# Around Trp37: reading a binder site on thioredoxin

Trp37 is the residue to know on this face of the target. It is a broad aromatic side chain on a loop, and it begins the Trp-Cys-Gly-Pro-Cys motif that thioredoxin uses to reduce disulfide bonds in other proteins. The target here is a thioredoxin from the Terrabacteria group.

Target sequence: MTDPEKSSATIEVSDASFSTEVLSSNKPVLVDFWATWCGPCKMVAPVLEEIATERADSLTVAKLDVDANPETARNFQVVSIPTMILFKDGEPVKRIVGAKGKAALLRELSDAVPNLG

The binder is a small helical protein of 71 residues.

Starting binder sequence: DEELTRLVLEWMRENIEEIAKAIKNEPILRRFRSWHLSFGREVLEDEEDKREFEEQFEEIYEKVKELIRRR

Co-folded model of the target and the binder:
């Protein structure tokens, strides 16, 4: 029996959907590369949910599981997790490696995403 | 950051079964270990703190290995 899942402000993307959901998006997309077993990734997840909720007009936040989607992780040279890559107009424009707090993430993103904070 | 590493260890202790379930094969198990050891070394500055984190992580790692072996 399945219950309706609680909604999340982040979207899940895959090797199959990446081109459509990230590269063709009309908004900047921050992609979080993560894995279920990664402790620091779990610490970042609630921060990313906050940003996704608060900045939905300016930014899409996506999550990509690197164990399930190794092609995209390889294509963008993700060699450690968490790694977040900001895509704008189909191009990677910012790479943030390691767990960061909300203020630090927003500061890193501010020059590429207008009205971010 | 000492608080970040403490939260990571706490999360891992609370979720050992989910972690073991997510580790599908030996290459992933090796990455689980190596990446968390590297995380501790990179985030912490004090050598005593690094050693303490590594000891606590290794205890968790052994429990994860045991669960994988039994399943």
């Amino acid at each position: 029996m399945t219950d309706p899942e609680k909604s999340s402000a982040t979207i899940e993307v895959s090797d199959a959907s990446f081109s459509t959901e990230v590269l063709s998006s009309n908004k900047p997309v921050l992609v979080d590369f993560w894995a279920t077993w990664c402790g620091p990734c779990k610490m970042v997840a609630p921060v990313l949910e906050e940003i996704a909720t608060e900045r939905a007009d300016s930014l899409t936040v996506a999550k990509l599981d690197v164990d399930a989607n190794p092609e995209t992780a390889r294509n963008f040279q993700v060699v450690s997790i968490p790694t977040m890559i900001l895509f704008k107009d189909g191009e990677p424009v910012k790479r943030i490696v390691g767990a960061k707090g909300k203020a630090a993430l927003l500061r890193e993103l501010s020059d590429a995403v207008p009205n971010l904070g | 950051d000492e608080e970040l590493t403490r939260l990571v260890l706490e999360w891992m202790r609370e979720n050992i079964e989910e972690i073991a379930k997510a580790i599908k094969n030996e290459p992933i198990l090796r990455r689980f270990r190596s990446w968390h050891l590297s995380f501790g070394r990179e985030v912490l500055e004090d050598e005593e703190d690094k050693r303490e984190f590594e000891e606590q992580f290794e205890e968790i790692y052994e429990k994860v290995k045991e669960l994988i072996r039994r399943r």

In the starting model, two binder helices share the work. On the first, Leu4, Val8 and Trp11 lie over the target's Gly39, Pro40, Lys42 and Met43, while Ile19 reaches Trp37 and Ala22 meets Thr36. Ile23, in the loop that follows, also touches Trp37. On the second helix, Ile28 and Phe32 rest on Trp37, Trp35 spans Trp37 and the Val79-Ser80-Ile81 loop, His36 sits by Trp37 and Cys38, and Phe39 covers Pro40.

Every structure and every verdict on binding below comes from computation, not from an experiment. Each variant is compared with the parent sequence, meaning the best design up to that point.

## Pro40 and the Trp37 face

What happens when two greasy side chains become tyrosines, in L7Y/F39Y? Binder Leu7, on the first helix, only grazes the target's Met43, while Phe39, on the second, rests against Pro40.

Prediction: binding is much weaker, and the parent sequence stays as it was. Neither tyrosine is placed reliably, so the new contacts cannot be read. A polar hydroxyl at a greasy contact may be part of the cost, but the two replacements came together and neither can be blamed alone.

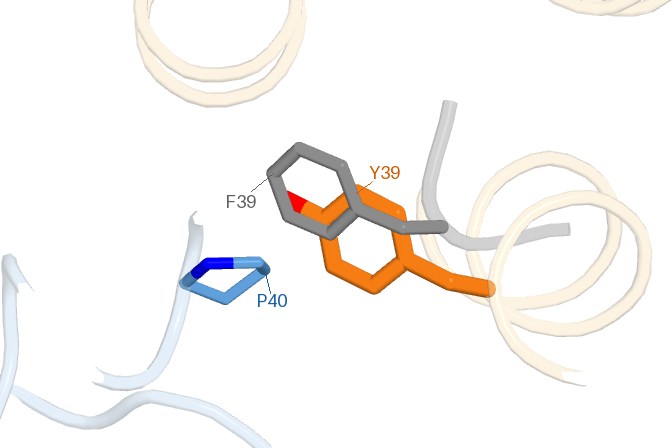
Close-up of F39Y beside the target's Pro40, with the old side chain gray, the new one orange and the target's residues blue. These views use one predicted model apiece and draw its polar contacts as dashes; the description keeps to bonds found in a majority of the models.

Can a larger aromatic ring serve at position 28? I28Y replaces an isoleucine at the start of the binder's second helix, where it lies against the target's Trp37.

Prediction: a much poorer binder, so Ile28 is retained. Tyr28 now meets the target's Asp67 instead of Trp37. The likely cost is the loss of a greasy contact with the tryptophan.

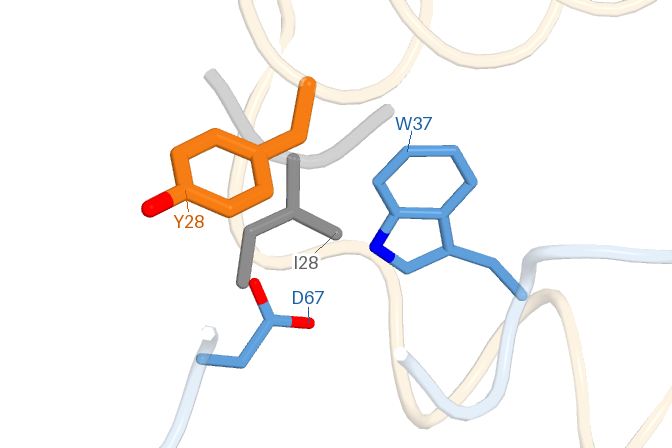
Close-up of I28Y with the target's Trp37 and Asp67.

Do smaller or differently shaped greasy side chains work as well? L4V/F39L trims Leu4, which sits on the target's Met43, and swaps the Phe39 ring on Pro40 for a branched chain.

Prediction: computed binding goes down by a large margin, and neither replacement is kept. The whole pose shifts. Val4 has no lasting contact with the target, and Leu39 lands on Ser80 rather than Pro40. Binder Trp11 trades Met43 for Trp37, and Trp35 gains Val66 and Val78, while Val8 loses Gly39 and Ile23 loses Trp37. Losing the aromatic cover on Pro40 may matter, though this pair cannot separate the two effects.

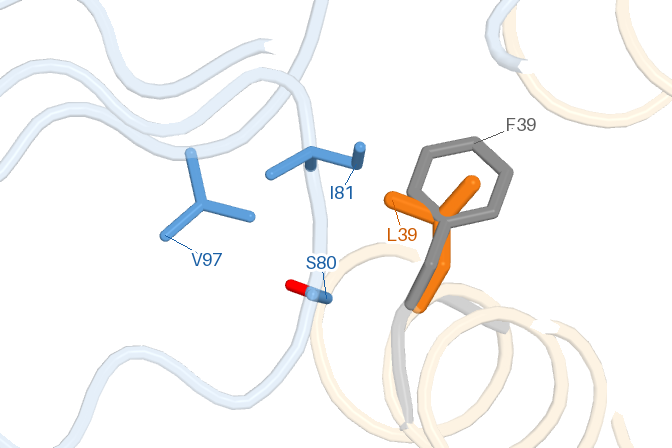
Close-up of F39L with the target's Ser80, Ile81 and Val97, the old binder laid onto the new pose.

## Thr36 and the helix ends beside Trp37

Is there room for a ring next to Thr36? A22H replaces a small alanine near the end of the binder's first helix, where it touches that target threonine.

Prediction: binding is greatly reduced, and Ala22 remains in the parent sequence. His22 still touches Thr36, so the listed contacts do not explain the loss. A plausible reading is that the bulkier side chain suits this close spot poorly.

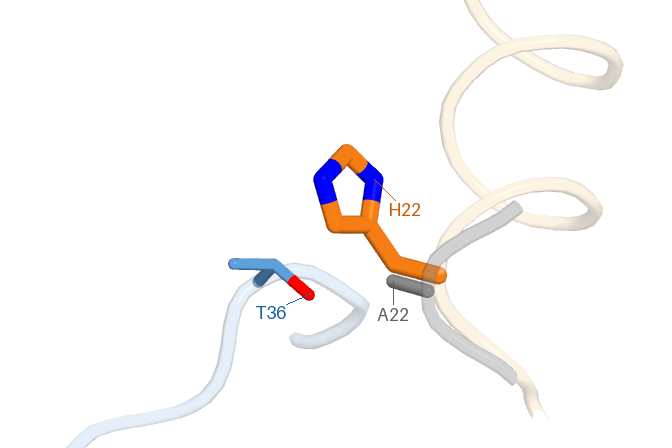
Close-up of A22H beside the target's Thr36.

What if this corner turns polar on both helices? A22N/I28N places asparagine where Ala22 meets the target's Thr36 and where Ile28 lies on Trp37.

Prediction: a large loss in binding, leaving the parent sequence unchanged. Neither asparagine has a dependable position in the model. Polar amides are probably a poor trade for a greasy contact with Trp37, but the result belongs to the pair.

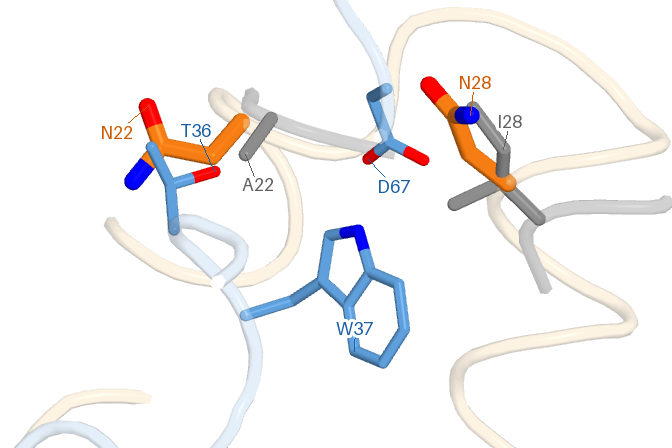
Close-up of A22N and I28N with the target's Thr36, Trp37 and Asp67.

Could a tryptophan do more than His36? H36W changes a residue in the middle of the binder's second helix. The histidine touches the target's Trp37 and Cys38 and makes a hydrogen bond to the backbone of Gly39.

Prediction: this variant is a far poorer binder, and His36 stays. Trp36 covers Trp37, Cys38 and Pro40, but the hydrogen bond to Gly39 is gone. Around it, binder Trp11 moves from Met43 to Trp37 and Cys38, Trp35 gains Val66, Leu4 loses Met43 and Val8 loses Gly39. More aromatic surface probably does not make up for the lost polar contact and the disturbed first helix.

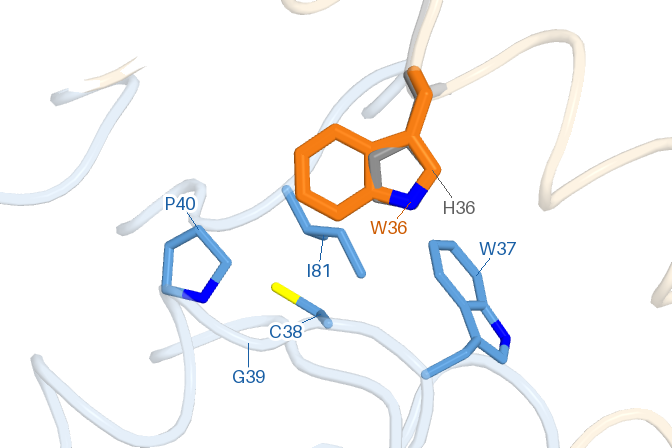
Close-up of H36W with the target's Trp37, Cys38, Gly39, Pro40 and Ile81, the old binder laid onto the new pose.

Will a polar ring do in place of a greasy one at position 39? F39H keeps some aromatic character where binder Phe39 rests on the target's Pro40.

Prediction: binding is much weaker, and Phe39 is kept. The model gives His39 no reliable position, so its contacts stay unknown. Histidine is smaller and more polar than phenylalanine, which likely makes it a weaker partner for proline.

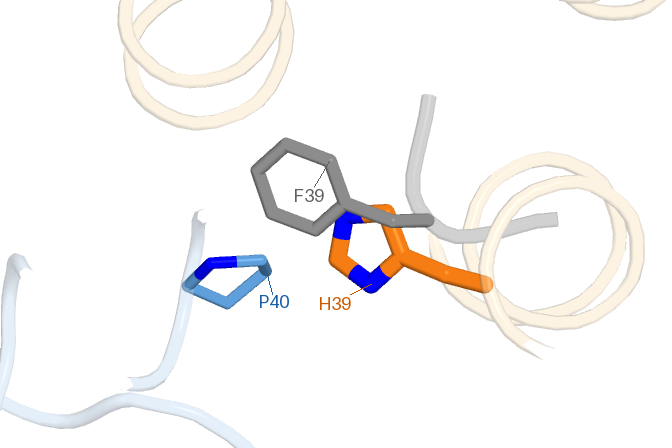
Close-up of F39H beside the target's Pro40.

Does the exact shape of a greasy side chain matter at position 19? I19M exchanges a branched chain for a longer, more flexible one on the binder's first helix, against the target's Trp37.

Prediction: computed binding falls sharply, so the replacement is dropped. Met19 still rests on Trp37, and the contacts offer no explanation. The difference in shape and flexibility is one possible cause.

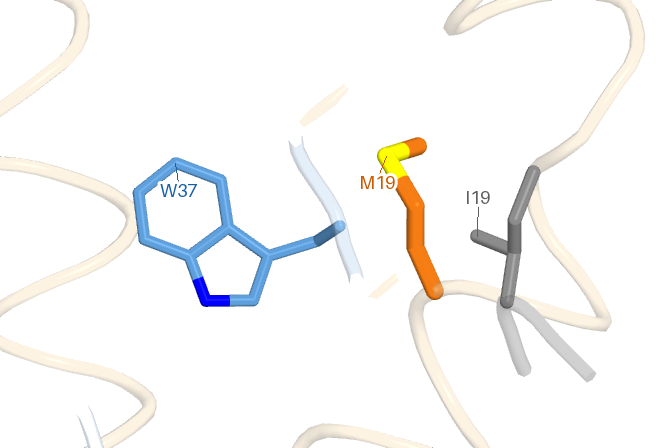
Close-up of I19M against the target's Trp37.

## From Pro40 to the outer helix positions

What does F39L do by itself, without a change at Leu4? The binder's Phe39 again starts out against the target's Pro40.

Prediction: a large loss, and the parent sequence still carries Phe39. Leu39 has only slight contact with Ser80 and Ile81. Elsewhere, Leu7 settles on Met43 and Trp35 gains Val66 and Val78, but Val8 loses Gly39, Trp11 loses Met43 and Ile23 loses Trp37. The missing aromatic contact with Pro40 is a likely contributor.

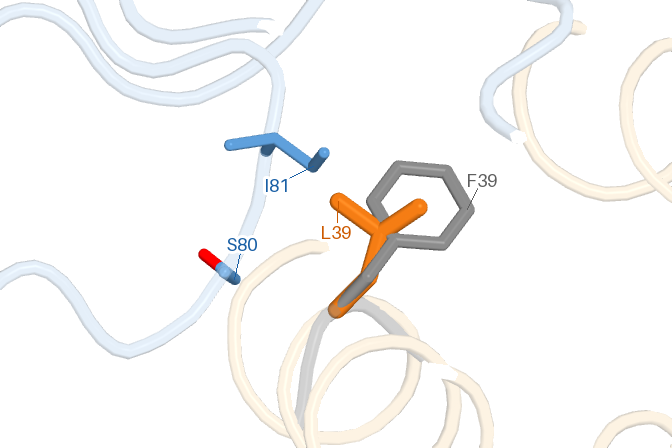
Close-up of F39L with the target's Ser80 and Ile81, the old binder laid onto the new pose.

Can a greasy side chain help just outside the contact area? E42L replaces a charged residue farther along the binder's second helix, one with no lasting contact with the target.

Prediction: binding is strongly reduced, and Glu42 stays in place. Leu42 is not placed reliably, and nothing in the contacts accounts for the size of the drop.

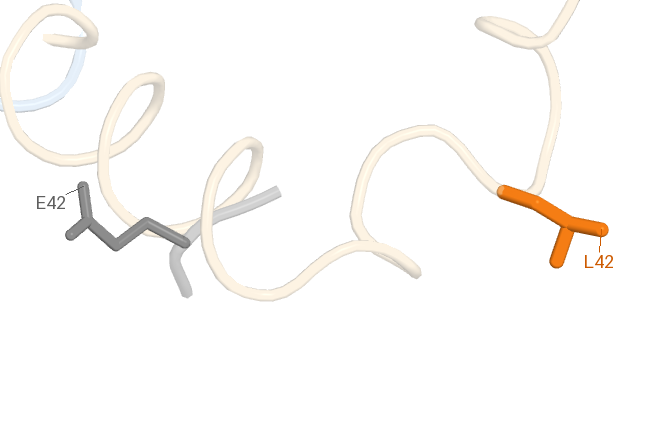
Close-up of E42L, the variant laid onto the earlier design's pose, with no target residue near enough to be drawn.

What if the start of the binder loses one charge and gains another? D1S/L7R changes Asp1, which has no lasting contact with the target, and Leu7, which only grazes Met43.

Prediction: binding is stronger, and both replacements enter the parent sequence. Ser1 still has no lasting contact, and Arg7 merely skims Met43 as the leucine did. The contacts therefore do not explain the gain, and it cannot be assigned to either replacement.

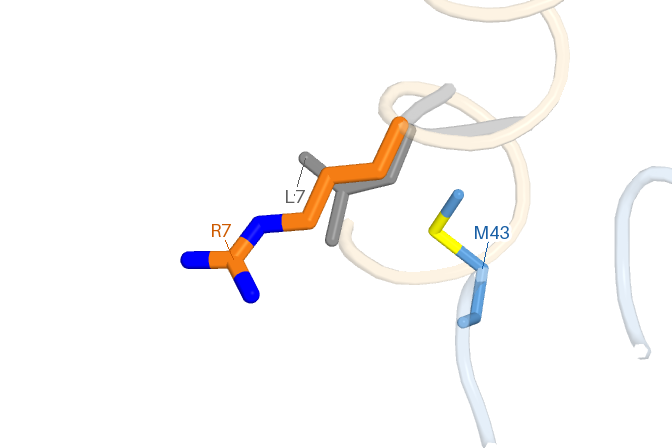
Close-up of L7R beside the target's Met43.

How much can the greasy side chains near Trp37 be reshaped? A22V/F32L enlarges Ala22, which in this parent touches the target's Thr36 and Trp37, and removes the ring of Phe32, which lies on Trp37.

Prediction: a much poorer binder, so Ala22 and Phe32 both remain. Neither new side chain has a trustworthy position. Extra bulk at 22 and a lost aromatic ring at 32 are both possible causes, and the pair does not tell them apart.

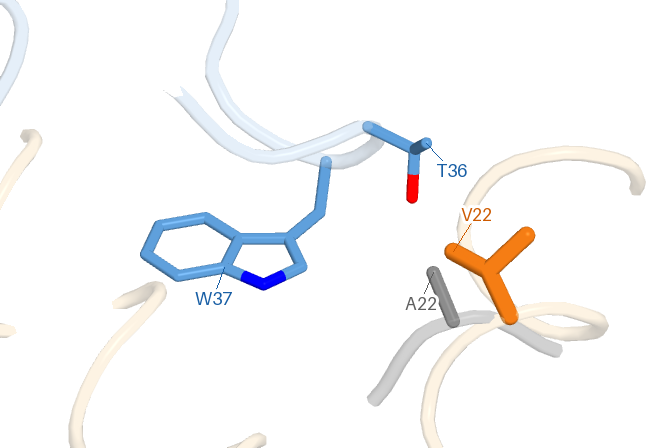
Close-up of A22V with the target's Thr36 and Trp37.

Can a residue beside the interface be tuned? M12L swaps one greasy side chain for another on the binder's first helix, where Met12 has no lasting contact with the target.

Prediction: computed binding goes up, and Leu12 joins the parent sequence. It makes slight contact with the target's Trp37 and Gly39, while Val8 gives up Met43. The added greasy touch on Trp37 may help, though it is small.

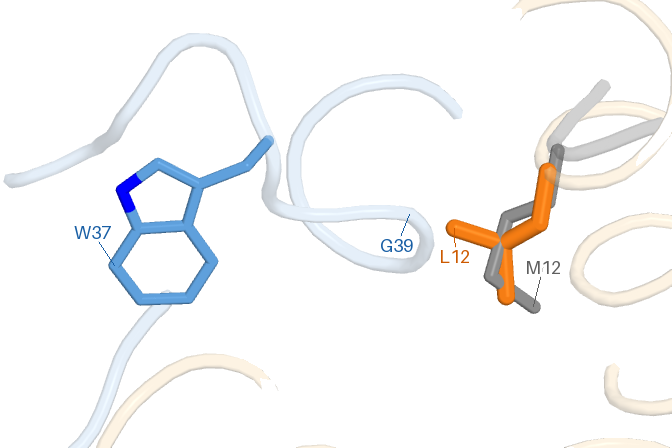
Close-up of M12L with the target's Trp37 and Gly39.

## The Ser80-Ile81 loop

Does the loop beside Trp37 need a large aromatic partner? W35D puts a small, charged side chain in place of binder Trp35, which covers the target's Trp37, Val79, Ser80 and Ile81 and makes a hydrogen bond to the backbone of Val79.

Prediction: the variant is a better binder, and Asp35 enters the parent sequence. Asp35 still touches Trp37 and Ser80, and it makes a hydrogen bond to the backbone of Ile81. Binder His36 also gains Pro40. A compact polar side chain probably suits this loop's exposed backbone better than a bulky ring.

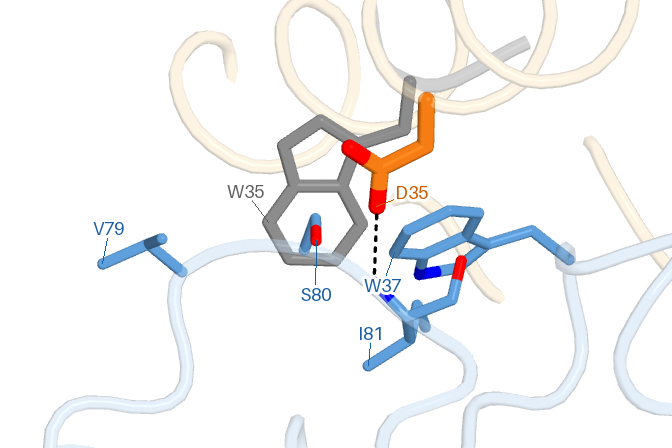
Close-up of W35D with the target's Trp37, Val79, Ser80 and Ile81.

Could a ring that carries a hydroxyl combine both styles? D35Y/F39S brings an aromatic back to position 35, where Asp35 touches the target's Trp37 and Ser80 and bonds to the Ile81 backbone, and cuts Phe39, on Pro40, down to serine.

Prediction: binding is much weaker, and the parent sequence keeps Asp35 and Phe39. Tyr35 covers Trp37, Val79, Ser80 and Ile81 with a hydrogen bond to the Val78 backbone, but Ser39 only brushes Ile81. Binder Arg31 gains a salt bridge with Asp67 and Glu42 a hydrogen bond to Ser80, while Ala22 loses Thr36 and His36 loses Cys38 and Pro40. Serine is likely too small and polar to replace phenylalanine on Pro40, but the share due to each replacement is unknown.

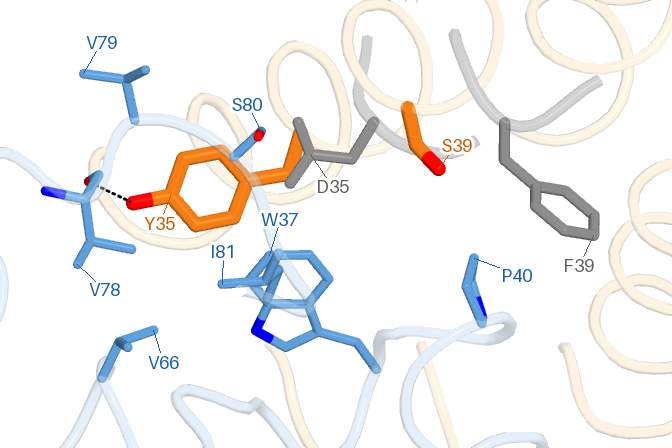
Close-up of D35Y and F39S with the target's Trp37, Pro40, Val66, Val78, Val79, Ser80 and Ile81.

Is the negative charge at position 35 needed? R7G/D35N also removes the Arg7 side chain, which in this parent rests on the target's Met43, while Asp35 keeps Trp37, Ser80 and the Ile81 backbone bond.

Prediction: binding is essentially unchanged, and neither replacement is carried forward. Gly7 only grazes Met43. Asn35 touches Trp37 and Ile81 and keeps a hydrogen bond to the Ile81 backbone. Polarity at 35 may therefore matter more than charge.

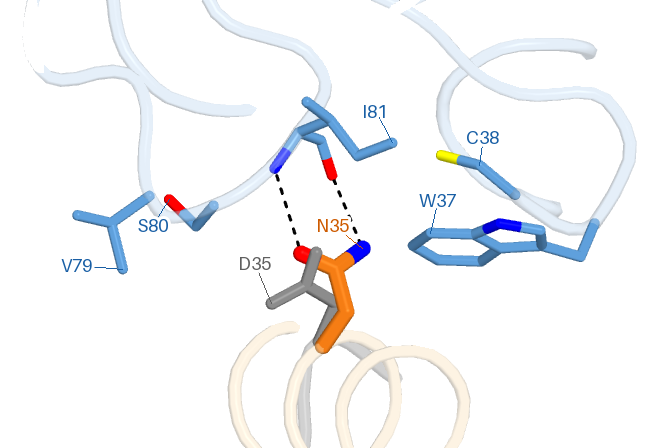
Close-up of D35N with the target's Trp37, Cys38, Val79, Ser80 and Ile81.

And Arg7 on its own? R7G strips the side chain from that first-helix position, where it lies on the target's Met43.

Prediction: no real change, so Arg7 stays by default. Gly7 keeps a faint contact with Met43. The arginine side chain appears to add little here.

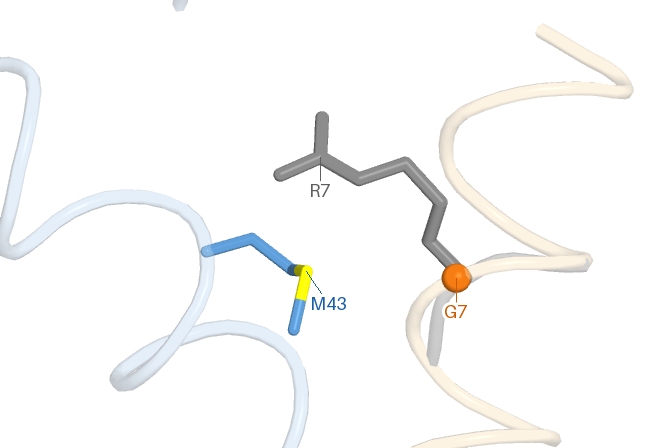
Close-up of R7G beside the target's Met43.

What about a purely greasy ring at position 35? D35F replaces the aspartate that touches the target's Trp37 and Ser80 and bonds to the Ile81 backbone.

Prediction: a far poorer binder, and Asp35 is retained. Phe35 covers Trp37, Cys38, Pro40 and Ile81, but it cannot replace the side-chain hydrogen bond, and His36 loses Pro40. The lost polar contact is a likely reason.

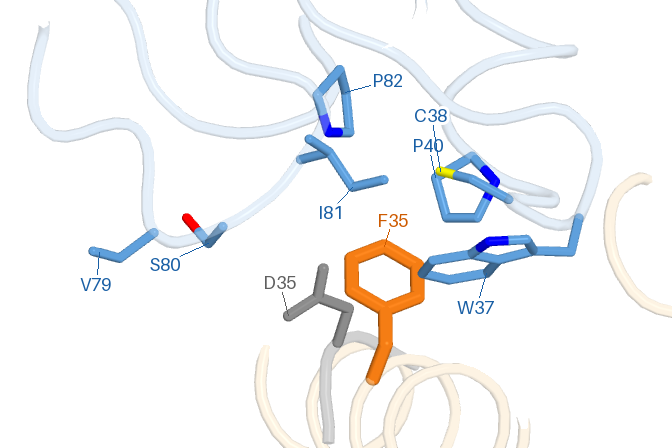
Close-up of D35F with the target's Trp37, Cys38, Pro40, Val79, Ser80, Ile81 and Pro82.

## The complete interface

The best design overall is the parent sequence after W35D. It differs from the start by D1S, L7R, M12L and W35D, and its predicted binding is far stronger than that of the starting binder.

Final binder sequence: SEELTRRVLEWLRENIEEIAKAIKNEPILRRFRSDHLSFGREVLEDEEDKREFEEQFEEIYEKVKELIRRR

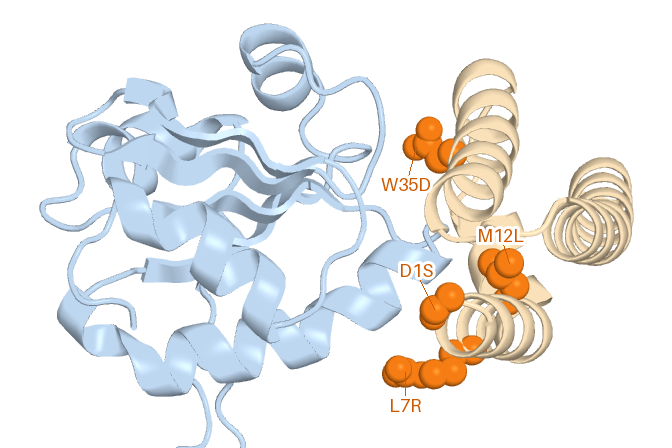
The whole final complex, with the target pale blue, the binder pale orange and the side chains that differ from the start shown as orange spheres.

## What this target wants from a binder

The predictions favor a greasy surface around the target's Trp37, with polar contacts at its edges. Ile19 and Ile28 are best left as isoleucine: methionine at 19 and tyrosine at 28 each bring a large predicted loss alone. Phe32 also lies on Trp37, but it was changed only together with Ala22, so its own weight is uncertain.

Pro40 calls for phenylalanine at binder position 39. Leucine and histidine each fail on their own in the model, and tyrosine and serine do so in combination with other changes. Beside Thr36, a small alanine at 22 is favored. Histidine there is clearly unfavorable, while asparagine and valine were tried only in pairs.

His36 earns its place with contacts around Trp37 and a hydrogen bond to the Gly39 backbone, and tryptophan is a poor substitute. At position 35, facing Ser80 and Ile81, the predictions favor a compact polar side chain. Aspartate is preferred to tryptophan and phenylalanine, and asparagine looks tolerable.

Near Met43, position 7 is forgiving: arginine and glycine are predicted to do equally well. Leu4 touches Met43 too, but its role was never isolated. Leucine at 12 is modestly supported, and Glu42 is better kept than made greasy, for reasons the contacts do not show.

The main thing to avoid is judging a replacement by surface covered. Large rings at positions 35 and 36 touch plenty of the target, yet the predictions favor the smaller polar side chains that hydrogen-bond to its backbone.